# Editing a nanobody against a Nostocales helix-turn-helix protein

The starting design is a 116-residue nanobody that sits against a mostly helical surface of a helix-turn-helix domain-containing protein from Nostocales. Nothing here is measured: every structure and outcome is predicted.

Target sequence, possibly one domain of the protein: MKLNSLGYSARPTLDNYSCQEIAQVLQLNFSTVTRWVKRGWLKATRRSARHYQIRRWHLKQFFENPPQSIKKRIAALDTEAINYLLGRKA

Starting nanobody: QVQLVESGGGLVRTGGSLRLSCAASGSIFFDLFLKWYRQAPGLQREWIATIWADGSVVYASSVEGRFTGSRENEETVYLYLNNLEPEDTAVYYCEVFDFDYSRTYWGQGTQVTVSS

Predicted starting complex, target first:
């Protein structure tokens, strides 16, 4: 897996991610990640009228037990990309 | 230091069965998931199954219905290979993500050879 062109801005120094950052690292459409939030599968905190922040802890919980309907899709994701989102600390 | 060891491979006839295991040296928890892959000579590594923390398993279509994954405990998982075909011949690997150490671990692999 390669880091995107926004490598520094995608690093989780504050243990939070935007939906856009998650989508970029996982190589998914932005709408896919926002759907996870809107369905209540991926917990997020609304920081303003237009922005969600996803804590790393909640992203971990999501990957541990995703809804059955998307388990196969999650299983196909690059483990290194998931590791980047969940495992690295500044 | 954590190491993963795959075992249970061998030579079997077409239609035969094997049980592969993936065991951690040391105490690690499979907090997220464990993935099984296989690689035949000259081919790219193929994902075949993922065992989730809740014990559920998802499979690649090439092995669904024939392979069954299970979690024995916090340190050991199995992959049951049934109705094996020559095309299943490969080195089988497990990969685990250890959330506490923020690391991905691989084993050295176990050879499965299916004769006609």

Numbering runs sequentially along each chain and follows no antibody scheme.

In the binder's CDR1, L32 rests on target F63 and E64, while K35 hydrogen-bonds to target T79 and the backbone of A75 and L77. CDR2 lays W52 across target P66, K71, I74 and A75 and makes polar contacts with K71 and K72. The framework adds W47 against target A75 and a salt bridge from binder E64 to target K72. CDR3 covers target K60, T79, N83, L86 and G87. This design is the first running best, and each candidate is built from the running best of the moment.

## 1. Positions 32 and 35

The candidate with L to I at position 32 and K to A at position 35 is predicted to bind less strongly than the running best. It has no reliable pose. Alanine cannot make the hydrogen bonds of the binder's K35 side chain, a plausible cost, but the effects of these CDR1 edits cannot be separated.

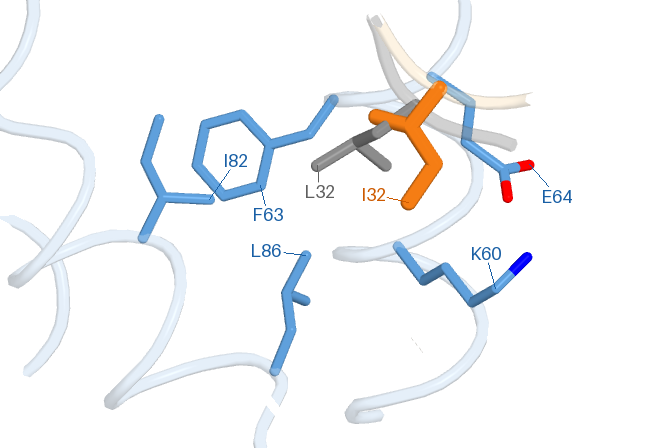
L to I at position 32 near target F63 and E64, with the old side chain gray, the new one orange and target residues blue. Only one of the repeated predictions is pictured each time, with dashes for its possible hydrogen bonds; the text follows the consensus of the predictions, so the two can differ.

## 2. Positions 32 and 54

Carrying L to D at position 32 and D to W at position 54, the modelled complex appears less stable than the running best. Its geometry is uncertain. Aspartate might repel target E64, and tryptophan cannot keep CDR2's salt bridge to target K71.

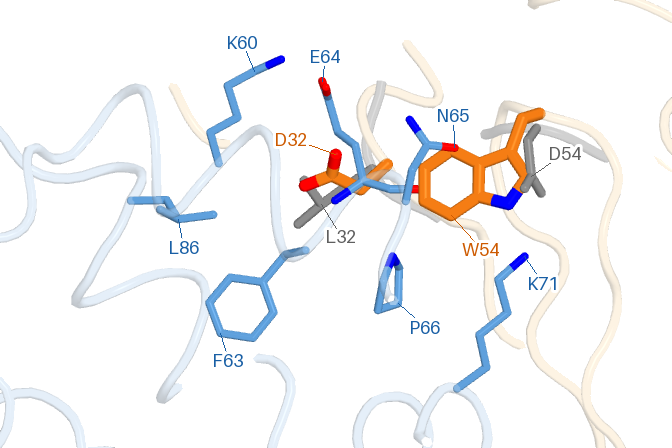
L to D at position 32 and D to W at position 54, overlaid on the earlier pose near target E64 and K71.

## 3. Positions 56 and 104

With S to R at position 56 and T to L at position 104, predicted recognition of the target is poorer than in the running best. No dependable pose emerges. Binder S56 hydrogen-bonds to target K71, so arginine may bring like charges together, though the leucine in CDR3 could also be responsible.

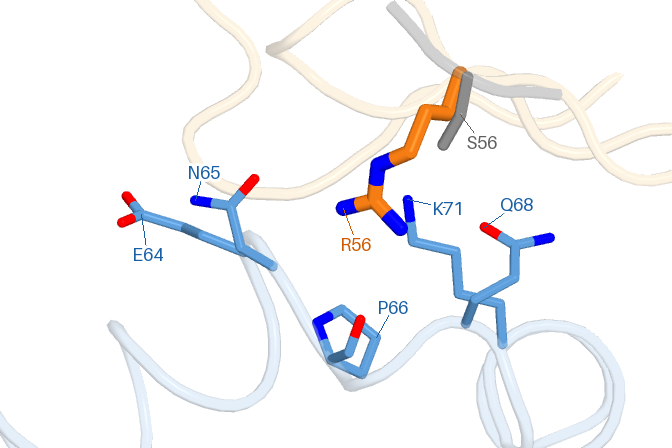
S to R at position 56, overlaid on the earlier pose near target Q68 and K71.

## 4. Position 104

This candidate takes T to V at position 104 and is predicted to be by far the stronger binder. Threonine only grazes target T79 and E80, whereas valine packs against both and against N83. Valine has a methyl in place of threonine's hydroxyl, which probably makes it easier to bury against this helix.

Elsewhere, binder W47 and T50 gain hydrogen bonds to the target A75 backbone, and binder D54 loses its salt bridge. The edit is carried forward.

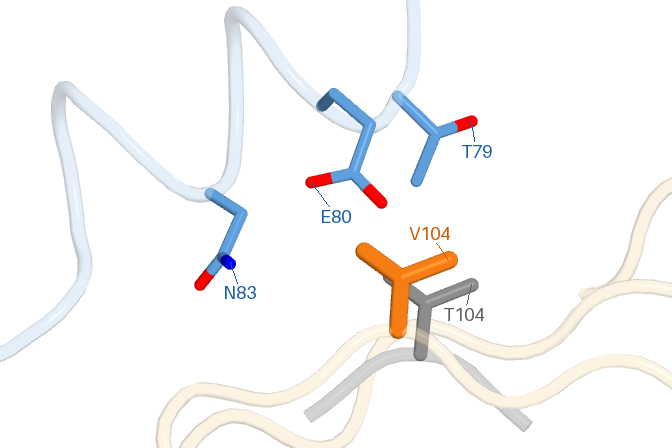
T to V at position 104 beside target T79, E80 and N83.

## 5. Positions 35 and 97

With K to Y at position 35 and F to H at position 97, the candidate is expected to bind far less strongly than the running best. It cannot be placed with confidence. Tyrosine is unlikely to reproduce lysine's hydrogen bonds, and histidine is more polar than the phenylalanine lying on target T79, N83 and L86. Either edit could be costly.

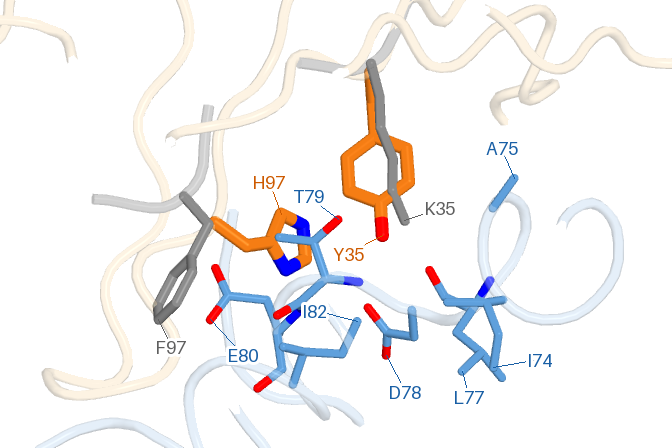
K to Y at position 35 and F to H at position 97, overlaid on the earlier pose near target A75, L77 and T79.

## 6. Positions 58 and 103

Carrying V to Y at position 58 and R to Q at position 103, the computed complex appears less stable than the running best. In CDR2, tyrosine keeps valine's packing and adds a hydrogen bond to target Q68, while residue 103 still only brushes target N83. Binder S56 and S102 lose their bonds to target K71 and R88 respectively, which may outweigh the gain.

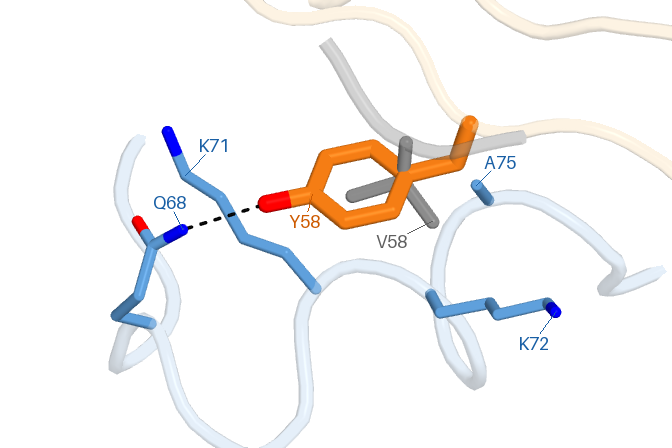
V to Y at position 58 among target Q68, K71, K72 and A75.

## 7. Position 102

With S to N at position 102, predicted recognition is far poorer than in the running best. This CDR3 serine bonds through its backbone to target N83, touches G87 and bonds to the R88 backbone. Asparagine keeps only the G87 contact, and the bonds from binder W47 and T50 to target A75 disappear. The longer side chain probably fits this spot poorly.

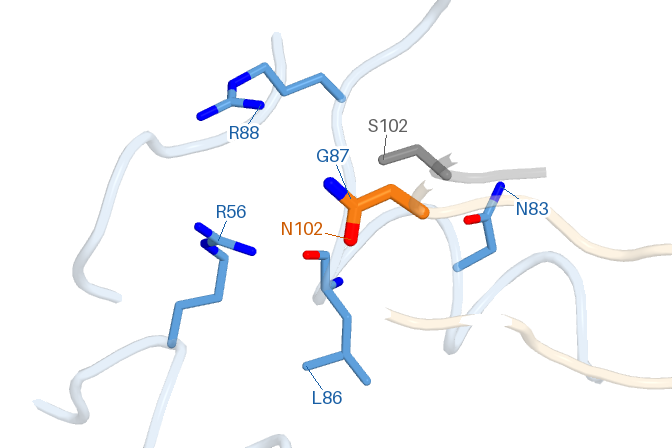
S to N at position 102 near target N83, G87 and R88.

## 8. Position 103

Built with Y replacing R at position 103, this candidate is predicted to be the weaker binder. Both residues scarcely reach target N83, so local contacts do not explain the result. Binder W47 and T50 again lose their bonds to target A75, suggesting an indirect effect on how the nanobody sits.

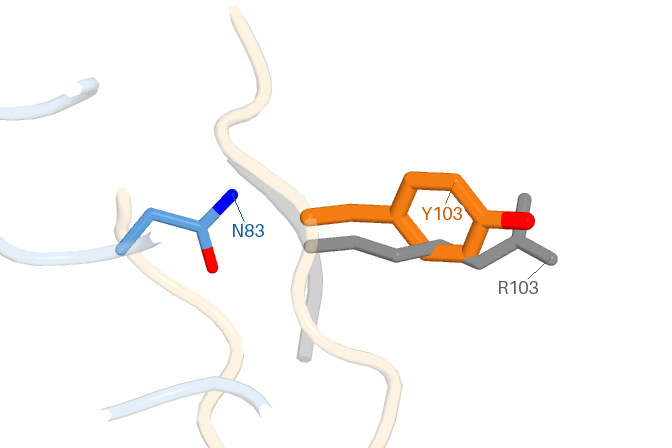
R to Y at position 103 near target N83.

## 9. Positions 97 and 104

The candidate with F to L at position 97 and V to I at position 104 is predicted to bind less strongly than the running best. Leucine trades target L86 for I82, and isoleucine keeps valine's partners. Binder W47 and T50 lose their hydrogen bonds to the target. Both edits preserve hydrophobicity, so shape probably matters too.

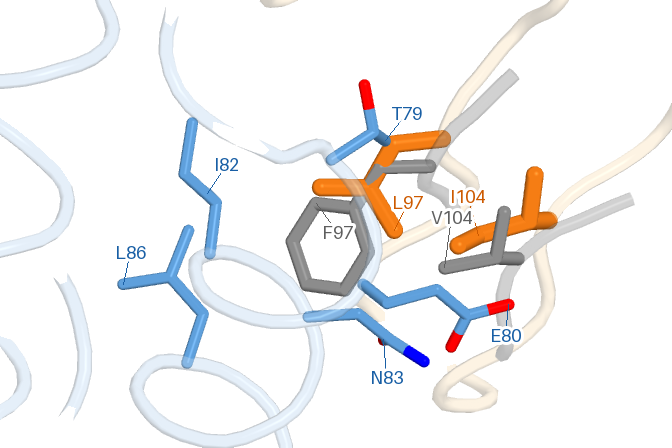
F to L at position 97 and V to I at position 104 near target T79, I82 and N83.

## 10. Position 56

Carrying S to I at position 56, the modelled complex appears less stable than the running best. A hydrogen bond to target K71 gives way to simple packing, and binder W47, T50 and V58 lose contacts with target A75. A small hydroxyl side chain seems the better partner for this lysine.

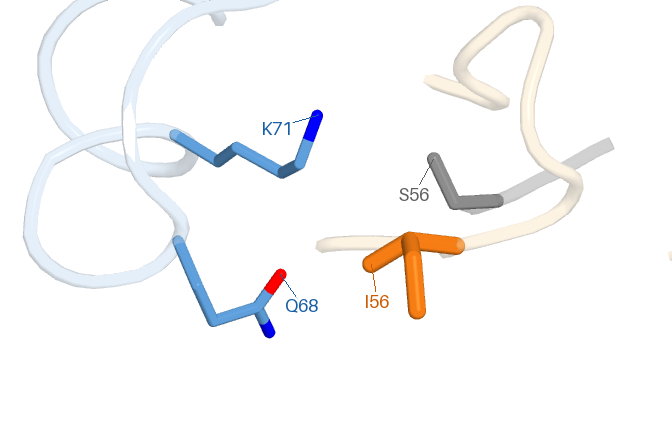
S to I at position 56 beside target Q68 and K71.

## 11. Position 102

With S to I at position 102, computed recognition is poorer than in the running best. Isoleucine lies against target N83, L86 and G87 but loses serine's hydrogen bonds. Taken with the asparagine result, this suggests that the site prefers serine's compact bonding geometry to extra bulk.

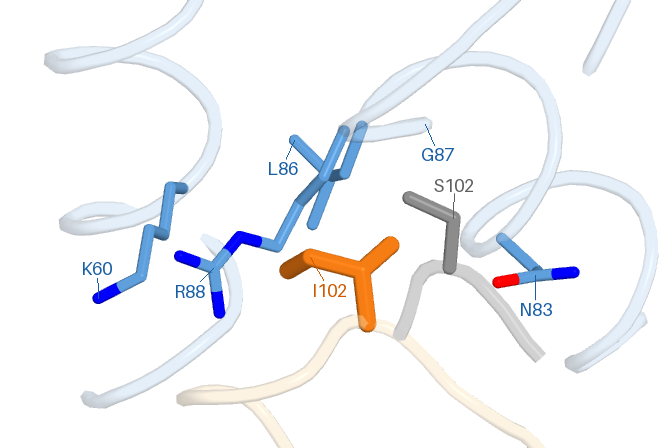
S to I at position 102 near target N83, L86, G87 and R88.

## 12. Position 54

This candidate takes D to G at position 54 and is predicted to be neither clearly stronger nor weaker. In the running best, the aspartate hardly meets target K71, and glycine makes no lasting contact, so there seems little to lose. The edit is not kept.

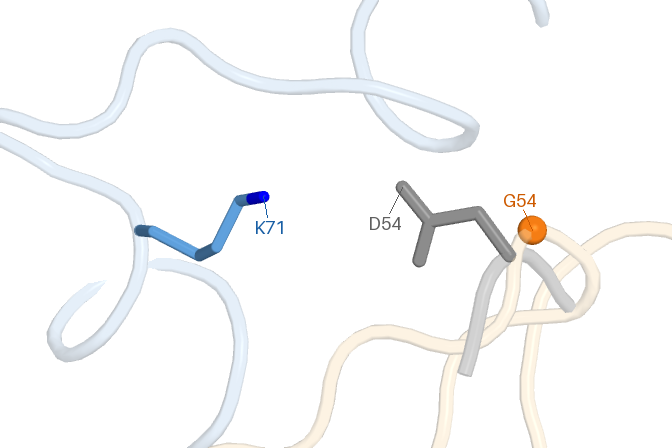
D to G at position 54 near target K71.

## 13. Positions 31 and 35

With D to T at position 31 and K to T at position 35, the candidate is expected to bind far less strongly than the running best. Residue 31 skims target E64 before and after. At 35, threonine loses all of lysine's bonds to target A75, L77 and T79, presumably because it is too short. That is the likelier cause, although neither edit is tested alone.

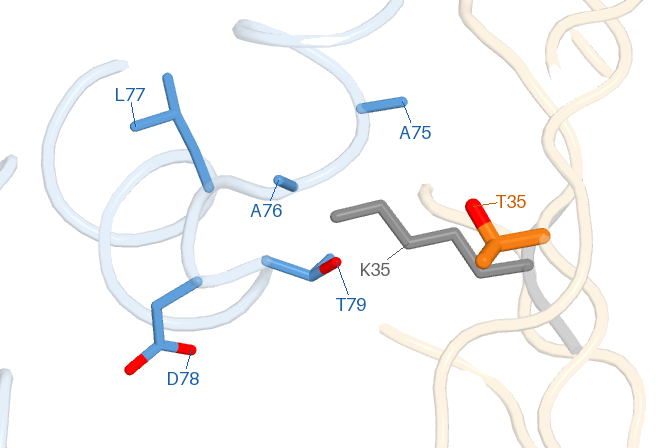
K to T at position 35 near target A75, L77 and T79.

## 14. Positions 99 and 100

Carrying F to W at position 99 and D to L at position 100, the modelled complex appears more stable than the running best. Tryptophan stays on target K60 but gives up L86, and leucine lightly touches target K89 where aspartate has no steady partner. Binder F97 gains packing against target I82.

A broader ring may suit the lysine side chain, or the CDR3 loop may settle differently, but neither edit can take sole credit. Both are carried forward.

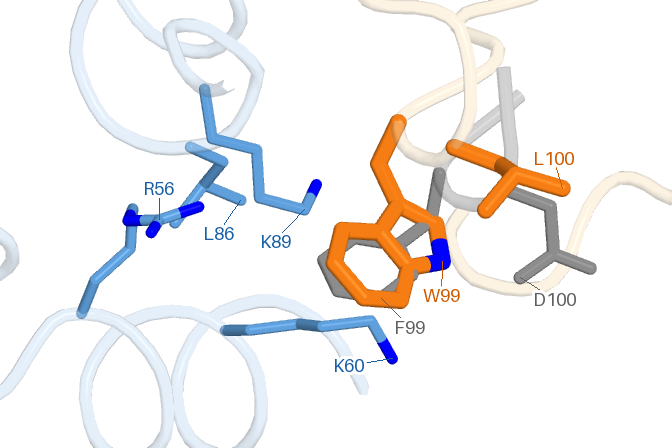
F to W at position 99 and D to L at position 100 near target K60, L86 and K89.

## 15. Position 32

With L to Q at position 32, predicted recognition is far poorer than in the running best. Leucine rests against target E64, while glutamine finds no stable contact, and neighbouring binder F33 comes off target I82. A nonpolar leucine probably helps seat CDR1.

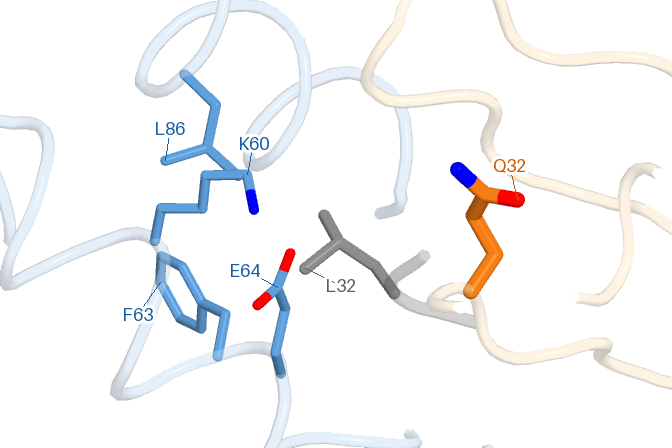
L to Q at position 32 near target K60, F63 and E64.

## 16. Positions 58 and 101

Built with V to A at position 58 and Y to R at position 101, this candidate is predicted to be the stronger binder. Alanine only grazes target K71, K72 and A75, against which valine packs, and neither residue at 101 holds a target contact. Binder S102 exchanges a bond to target N83 for one to the R88 backbone. These contacts do not clearly explain the gain. Both edits are carried forward.

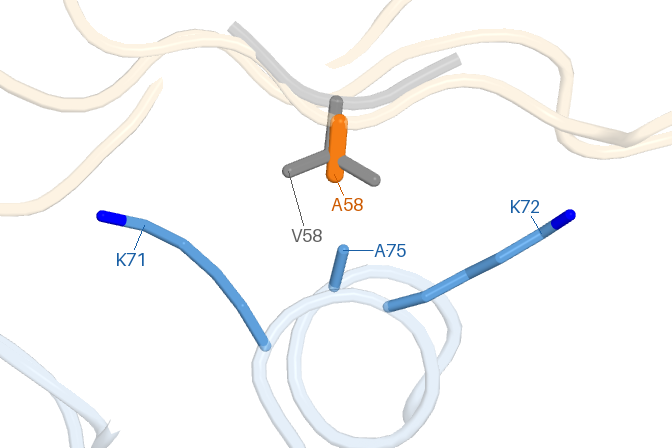
V to A at position 58 near target K71, K72 and A75.

## 17. Positions 59 and 102

The candidate with Y to Q at position 59 and S to N at position 102 is predicted to bind less strongly than the running best. In CDR2, residue 59 loses its backbone bond to target K72, and asparagine again loses the bonds to target N83 and R88. The asparagine edit is unfavorable alone in candidate 7, so it probably contributes here.

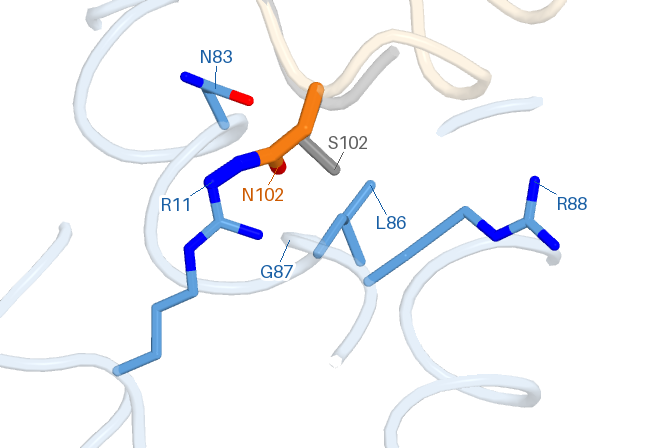
S to N at position 102 near target N83, L86, G87 and R88.

## 18. Positions 52 and 97

Carrying W to S at position 52 and F to Y at position 97, the computed complex appears far less stable than the running best. No trustworthy pose is found. Serine cannot cover target E64, P66, K71 and A75 as tryptophan does, and tyrosine adds a hydroxyl to a ring lying against nonpolar target I82 and L86. Either or both may matter.

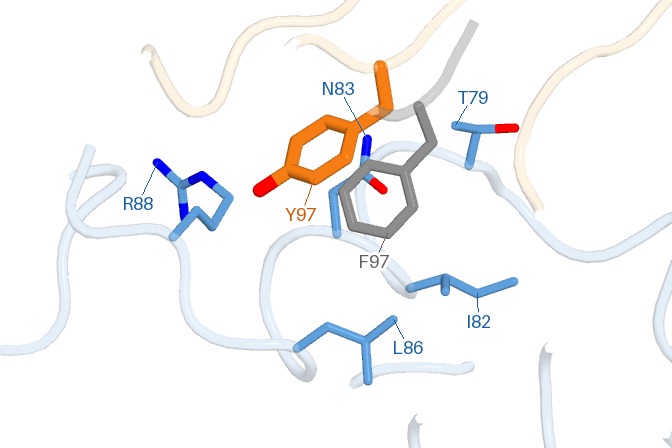
F to Y at position 97 near target T79, I82, N83 and L86.

## The resulting design

The overall best is candidate 16, predicted to bind far more strongly than the start. It carries V to A at position 58, F to W at position 99, D to L at position 100, Y to R at position 101 and T to V at position 104.

Final nanobody: QVQLVESGGGLVRTGGSLRLSCAASGSIFFDLFLKWYRQAPGLQREWIATIWADGSVAYASSVEGRFTGSRENEETVYLYLNNLEPEDTAVYYCEVFDWLRSRVYWGQGTQVTVSS

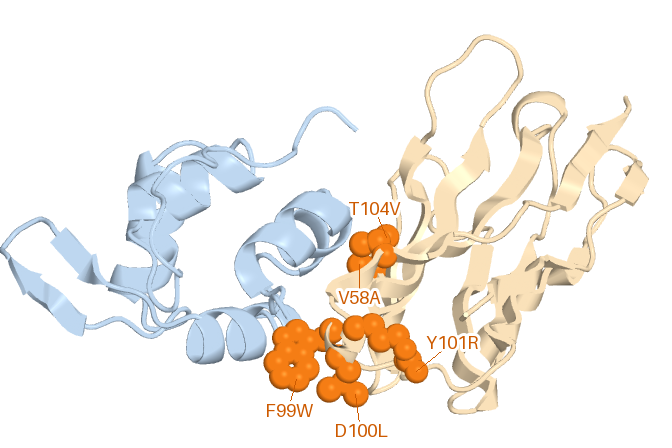
The whole final complex, with the target pale blue, the binder pale orange and side chains that differ from the start as orange spheres.

## What this target wants from a binder

The predictions favor closely fitted nonpolar side chains along the target helix from T79 to L86. Valine at binder position 104 has the clearest support, since it brings a large predicted gain alone, and every candidate replacing binder F97 fares worse, though always alongside another edit. Near target K60 and E64, the predictions favor leucine at binder 32 and the pairing of W99 with L100. Binder W52 supplies a broad aromatic surface over target P66 and K71. Binder A58 and R101 are favored together, for unclear reasons.

The favored polar contacts often involve the target's backbone. A long lysine at binder 35 reaches target A75 and L77, binder W47 and T50 bond to target A75, and a small serine at binder 102 links target N83 and R88. Serine is also preferred at binder 56, beside target K71.

The predictions argue against enlarging either serine, making position 32 polar or replacing K35. They give little reason to pursue the salt bridge from binder D54 to target K71, which returns in many candidates predicted to be weaker. Most of those also lose hydrogen bonding to the target A75 backbone, which looks like the better feature to preserve.